Client: The target is an AhpD family alkylhydroperoxidase from Actinomycetospora: MTTSIALEPRMPNPAAILPGVGEAIGGLIAATRAGGLPEPLLALVHLRVSLINGCASCVHGGTVEARAQGETDDRLATVGVWREAPWFTDEERVALELAEHVTRLADAGDAVPDALWSEVVRVFDEPARAALLLWIAVVNLFNRCNAPIRHVAGSGW

The starting binder is a nanobody, numbered sequentially rather than by an antibody scheme: EVQLVESGGGLVQAGGSLRLSCAASGSTFGSFETRWYRQAPGKQRELVASIGFFGGTEYVDSVKGRFTISRDNAENTLYLQMNSLKPEDTAVYYCWDKRFGDGGTEYWGQGTQVTVSS

Folding the sequences together gives this model.
Amino acid sequence: MTTSIALEPRMPNPAAILPGVGEAIGGLIAATRAGGLPEPLLALVHLRVSLINGCASCVHGGTVEARAQGETDDRLATVGVWREAPWFTDEERVALELAEHVTRLADAGDAVPDALWSEVVRVFDEPARAALLLWIAVVNLFNRCNAPIRHVAGSGW
Amino acid sequence: EVQLVESGGGLVQAGGSLRLSCAASGSTFGSFETRWYRQAPGKQRELVASIGFFGGTEYVDSVKGRFTISRDNAENTLYLQMNSLKPEDTAVYYCWDKRFGDGGTEYWGQGTQVTVSS
């Protein structure tokens, strides 16, 4: 059975309109990858941030790519509610918690408390911490370009 | 315009190895999925291997276990390590890349010839 709803974005993605954006984003992605974080961790962080910001195209695309990388259905289905899911490692849990806090910076006066930062320092070395912060920021950039224009899931990046 | 440049092709005896490389001149490479294709004389171009945004790999059945696609994040270079080469692997090998943000434009390299002698 096939069921569909016709959906239209408000406009083309800003990166399709403004020259140079694709190259700039590619540079940020390359810089992130140089920090030594495992690809599965980057994929989980991407999904968690995208779920918070409600970016359907980002969630769909991220899920497809994570599954292609080897992610399991249980991990994908529970990344948004990871605290009570026992199949995320210590490193993954710290990264997911940081991702939530950094995405919600404006919601609290002390968005990344010292206790959380201590866990980040315990788990990640300085290049990895830099890459993790950068990746969270880059995913937020993706979400803010895609979600407001109602970029449709499944229509490509 | 972005050009993808393949290298590492050549003539090799059956059972031998080659490593192909692909890089983009003047731009960041590998933002999305990147692929190797090949085209033998009189045949359609076929996908050989791909590596996705988060590093997931796929291979055509005929090369599984013999070929390895990889991406060097520090060098922004795509590789294809080809081992246990067979005469059937003789083809022009093409690098393919799709860029974020310009409508998903596909870029093709000019190709590098791989010839496997028996």
């Amino acid at each position: 059975m096939t069921t569909s709803i016709a959906l239209e974005p408000r406009m083309p993605n800003p990166a399709a309109i403004l020259p140079g954006v694709g190259e700039a984003i590619g540079g940020l992605i390359a810089a992130t990858r140089a920090g030594g974080l495992p690809e599965p961790l980057l994929a989980l962080v991407h999904l968690r941030v995208s779920l918070i910001n409600g970016c359907a195209s980002c969630v769909h695309g991220g899920t497809v790519e994570a599954r292609a990388q080897g992610e399991t259905d249980d991990r994908l289905a529970t990344v948004g509610v990871w605290r009570e899911a026992p199949w995320f490692t210590d490193e993954e849990r710290v990264a997911l918690e940081l991702a939530e806090h950094v995405t919600r910076l404006a919601d609290a006066g002390d968005a990344v408390p010292d206790a959380l930062w201590s866990e980040v320092v315990r788990v990640f070395d300085e290049p990895a911490r830099a890459a993790l912060l950068l990746w969270i920021a880059v995913v937020n950039l993706f979400n803010r370009c895609n979600a407001p224009i109602r970029h449709v899931a499944g229509s490509g990046w | 315009e972005v050009q993808l440049v393949e290298s590492g092709g050549g003539l090799v005896q059956a059972g031998g190895s080659l490593r192909l490389s692909c890089a983009a001149s003047g731009s960041t490479f590998g933002s999305f999925e990147t692929r190797w294709y090949r085209q033998a004389p009189g045949k359609q171009r076929e996908l050989v291997a791909s590596i996705g945004f988060f590093g997931g790999t796929e291979y055509v059945d005929s090369v599984k276990g013999r070929f390895t696609i990889s991406r060097d994040n520090a060098e922004n270079t795509l590789y294809l390590q080809m081992n246990s080469l067979k005469p059937e692997d003789t083809a022009v090998y093409y690098c393919w890349d799709k860029r974020f943000g310009d409508g998903g434009t596909e870029y093709w390299g000019q190709g590098t010839q791989v010839t496997v002698s028996s």

Where does it sit?

Consultant: On a mostly helical surface. Binder CDR1 lies by target G26 and R33, CDR2 reaches toward L42, H46 and W135, and CDR3 meets I25, F142 and W157. Every structure and outcome here is computed, not measured. Each round alters the baseline, the best design so far.

Client: The first round is F53I/D102K. In CDR2, F53 rests on target I29, E65 and W135, its backbone bonding R33 and E65. In CDR3, D102 grazes target A15. Would this outcompete the baseline?

Consultant: Plausibly yes, so both substitutions carry forward. I53 keeps only the R33 bond and E65 packing. K102 lies against target H151 and S155 and bonds backbone to backbone with W157, while binder G101 loses its hydrogen bond to target A16. The new anchoring may outweigh those losses.

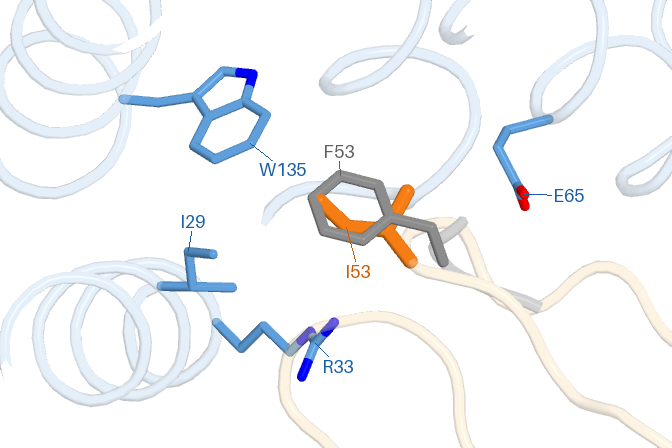
F53I near target I29, R33, E65 and W135, with the old side chain gray, the new orange and target residues blue. The close-ups each come from a single predicted structure, whose polar contacts are dashed; the description keeps to bonds found in a majority of the models.

Client: Next is S31T/F54L/G56T. S31 hydrogen-bonds target G26 and R33, F54 nestles among L42, A43, H46, E65, Q69 and W135, and G56 brushes A68 and Q69. Is binding predicted to strengthen or weaken?

Consultant: To weaken sharply, with no reliable pose. Leucine may fill that pocket less well than a flat ring, though either threonine could contribute.

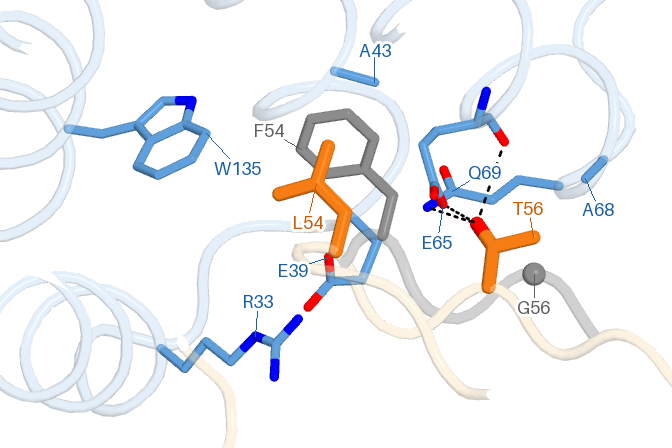
F54L/G56T near target A43, E65, A68, Q69 and W135.

Client: I53 touches target R33 and E65, and K102 touches H151, S155 and W157. With I53L/K102G, would you expect a stronger or weaker binder?

Consultant: Neither; it is predicted to be comparable, so the baseline stays. L53 adds contact with target I29 and W157. G102 loses the side-chain packing but keeps the W157 bond, suggesting the backbone matters most there, unless leucine compensates.

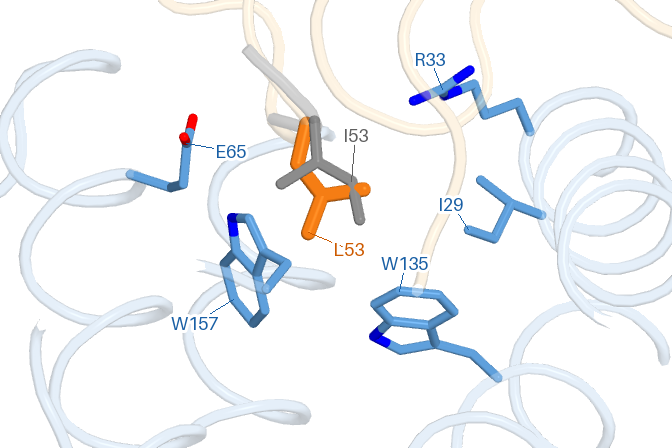
I53L near target I29, R33, E65, W135 and W157.

Client: In CDR3, G104 has no lasting contact and Y107 hydrogen-bonds target E23. What does G104S/Y107I do to affinity?

Consultant: Predicted affinity holds steady, and neither is kept. S104 skims target A16 and I107 loses the E23 bond, which seems dispensable, perhaps because water can satisfy that glutamate.

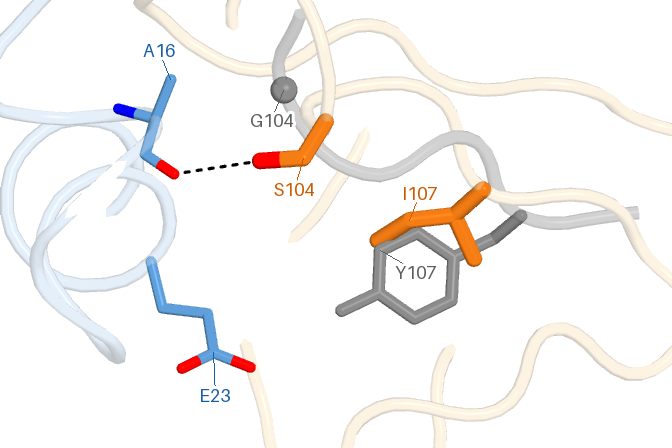
G104S/Y107I near target A16 and E23.

Client: Would G52N/F54H/T57F beat the baseline? In CDR2, F54 fills its pocket, while G52 and T57 lightly touch target E65 and A68, respectively.

Consultant: No, it plausibly loses by a wide margin, and its placement is uncertain. Polar histidine may suit target L42 and W135 poorly, or the two enlarged neighbors may crowd the loop.

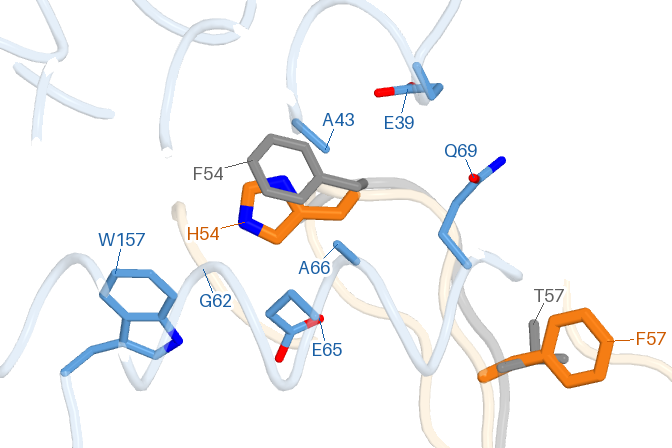
F54H/T57F laid onto the baseline pose, near target A43, E65 and Q69.

Client: S31 sits against target G26, I29 and R33, and F100 against A15, I25 and F142. Should S31R/F100K strengthen or weaken binding?

Consultant: The prediction is much weaker binding, without a trustworthy pose. Lysine would put charge in a greasy patch, and arginine would bring bulk and like charge toward target R33. Either could be responsible.

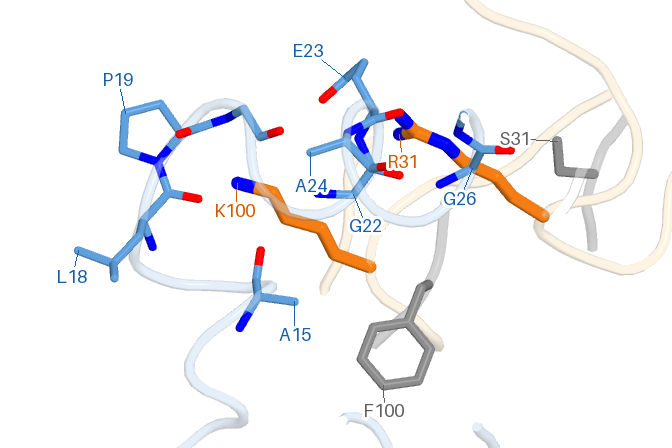
S31R/F100K laid onto the baseline pose, near target A15, E23 and G26.

Client: F29 in CDR1 makes no steady contact, and F100 has that same patch. Does F29A/F100W give a stronger or weaker binder?

Consultant: Stronger, as modeled, and it becomes the baseline. W100 retains the old contacts and adds target N13, V21 and C145, while A29 just brushes G26 and G27. Binder F32 leaves target I29, and binder E33 no longer crowds the like-charged target E65. The broader ring probably fills the patch better, though its effect isn't isolated.

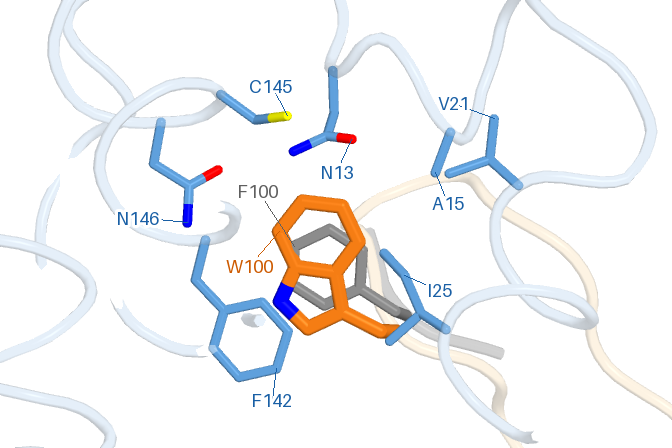
F100W among target N13, A15, V21, I25, F142 and C145.

Client: F32 in CDR1 now leans on target W157, and G56 grazes A68 and Q69. How does F32I/G56Y affect affinity?

Consultant: Predicted affinity falls steeply, and no convincing pose emerges. Tyrosine may not fit where glycine lets CDR2 turn tightly, but position 32 changes too.

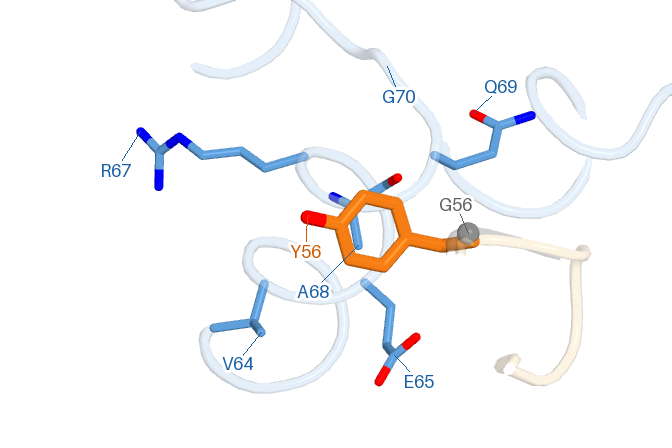
G56Y laid onto the baseline pose, near target E65, A68 and Q69.

Client: Would F54Y/G101N/Y107H outcompete the baseline? F54 is in its pocket, G101 skims target N13, A15 and W157, and Y107 bonds E23.

Consultant: Plausibly it would lose badly; its pose is unresolved. The pocket may not accommodate an added hydroxyl, or CDR3 may need glycine's flexibility.

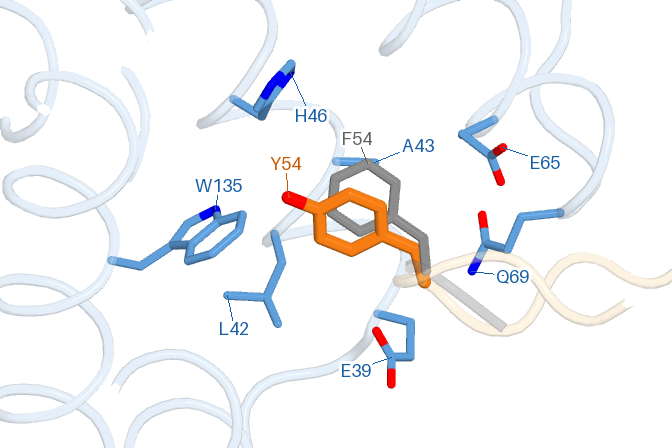
F54Y laid onto the baseline pose, among target L42, A43, H46 and W135.

Client: G56N/G101Q replaces two glycines, lightly touching target A68 and Q69, and N13, A15 and W157, respectively. Is binding predicted to strengthen or weaken?

Consultant: To weaken greatly, again with no dependable pose. At least one glycine probably allows a backbone shape or close approach that side chains hinder.

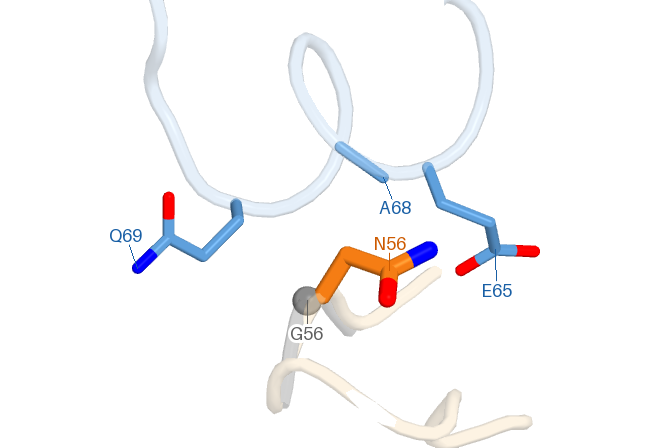
G56N laid onto the baseline pose, near target E65, A68 and Q69.

Client: G101 and G103 skim the target around A15 and A16, and K102 holds H151, S155 and W157. Would you call G101S/K102R/G103D stronger or weaker?

Consultant: Far weaker, by prediction. Yet S101 packs against target N13 and A15 and bonds W157, D103 meets A16, and R102 keeps lysine's contacts except a hydrogen bond to S155. The contacts don't explain so large a drop; loop strain might.

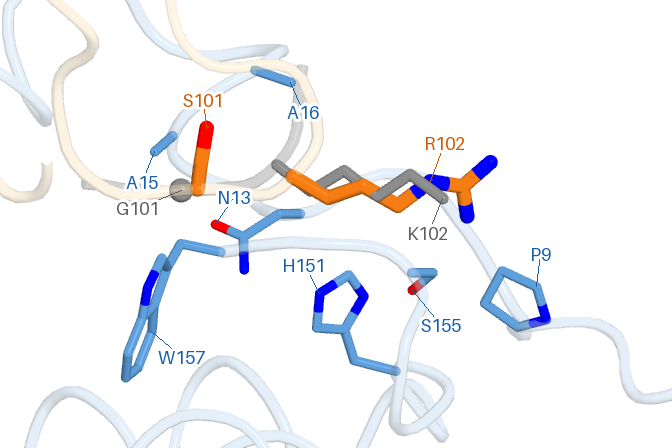
G101S/K102R near target N13, A15, H151, S155 and W157.

Client: W100 spans the patch from target N13 to C145, and K102 holds H151, S155 and W157. What does W100F/K102R do to affinity?

Consultant: It lowers predicted affinity. F100 gains target N146 but loses N13 and V21, and R102 lets go of S155. A less completely filled patch is a likely contributor.

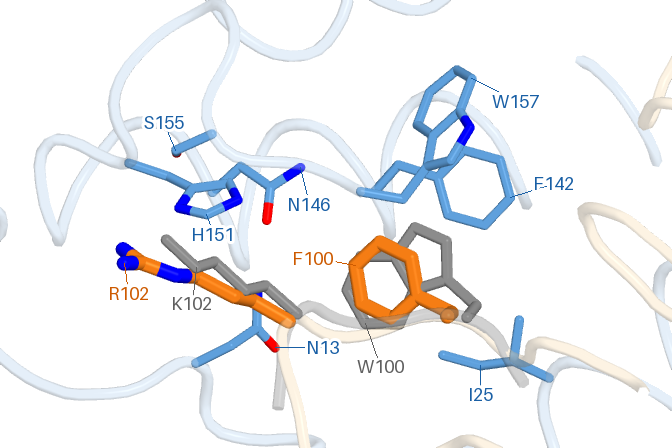
W100F/K102R near target N13, I25, F142, H151 and W157.

Client: Would F32L/W100F/K102T win? It changes those same two residues, plus F32, which rests on target W157.

Consultant: No, it would plausibly lose. L32 still meets W157, and T102 hydrogen-bonds H151 and W157 but leaves S155. F100 again misses N13 and V21. Two losses sharing W100F point toward tryptophan, although both also replace K102.

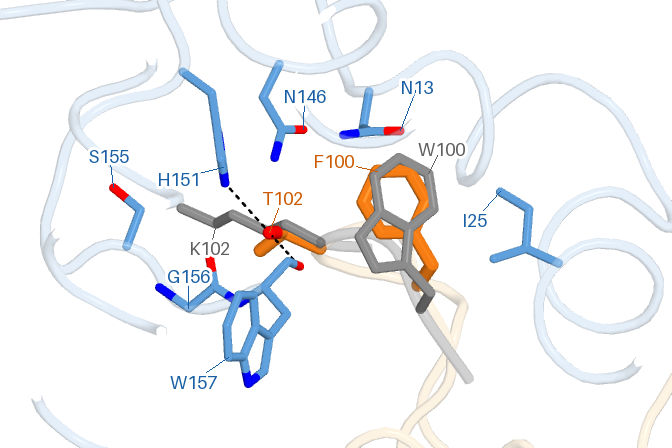
W100F/K102T near target N13, I25, H151, S155 and W157.

Client: F32 touches target W157, T34 in CDR1 has no steady contact, and T57 grazes target A68. Is F32I/T34M/T57I predicted to strengthen or weaken binding?

Consultant: To strengthen it, so all three join the baseline. Their own contacts hardly change, but binder I53 reaches target W157, and binder A29 meets target A30 and takes over from S31 in bonding R33. The loops may settle differently, with no single substitution clearly responsible. Since I32 is tolerated here, G56Y looks the likelier cause of the F32I/G56Y loss.

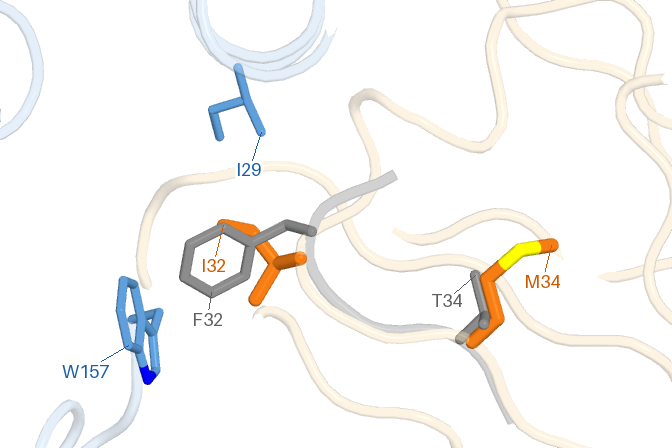
F32I/T34M with target I29 and W157.

Client: I53 now contacts target R33, E65 and W157, and G103 brushes A16. Does I53V/G103R make a stronger or weaker binder?

Consultant: A much weaker one in the predictions. The shorter V53 loses W157 despite gaining a backbone bond to E65, and R103 still only brushes A16. Binder F54, R99 and Y107 lose target Q69, G22 and E23, respectively, suggesting a wider shift.

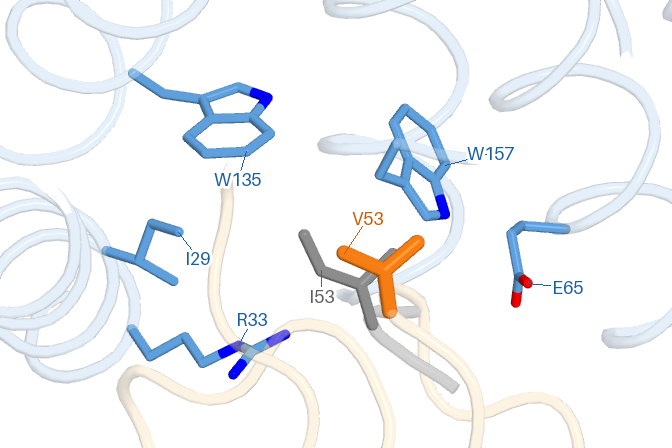
I53V near target I29, R33, E65, W135 and W157.

Client: S31 now only grazes target R33, as G103 does A16. What does S31Y/G103R do to affinity?

Consultant: It cuts predicted affinity severely, leaving no credible pose. Tyrosine may crowd the target helix, and G103R, shared with the previous round, may distort CDR3.

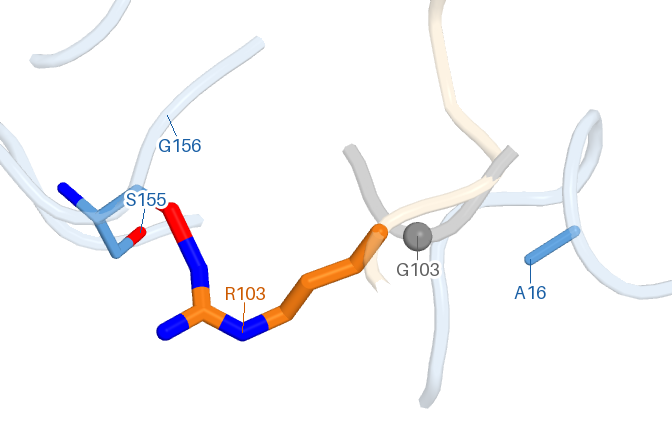
G103R near target A16, S155 and G156.

Client: Which design is best overall?

Consultant: The one carrying F29A/F32I/T34M/F53I/T57I/F100W/D102K, predicted to bind far better than the start, with a confidently modeled interface: EVQLVESGGGLVQAGGSLRLSCAASGSTAGSIEMRWYRQAPGKQRELVASIGIFGGIEYVDSVKGRFTISRDNAENTLYLQMNSLKPEDTAVYYCWDKRWGKGGTEYWGQGTQVTVSS

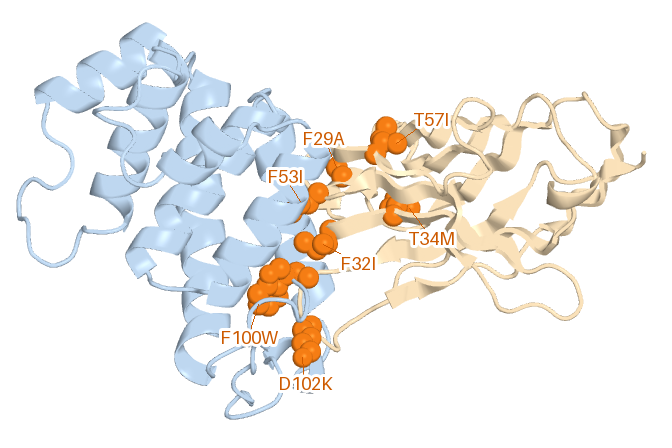
The final complex, with the target pale blue, the binder pale orange and side chains that differ from the start as orange spheres.

Client: What does this target want from a binder?

Consultant: The predictions favor two aromatic anchors: phenylalanine at binder 54, among target L42, H46 and W135, and tryptophan at 100, against V21, I25 and F142. They favor hydrophobic side chains around target W157, with isoleucine at 32 and isoleucine or leucine at 53. Backbone hydrogen bonds tie binder 29 and 53 to target R33, and 101 and 102 to W157. Lysine suits 102, though glycine is tolerated alongside L53.

They disfavor replacing F54, putting charge at 100, enlarging S31, or adding side chains at G56, G101 and G103, even where contact looks slight. Because substitutions always come in groups, each of these preferences remains an inference.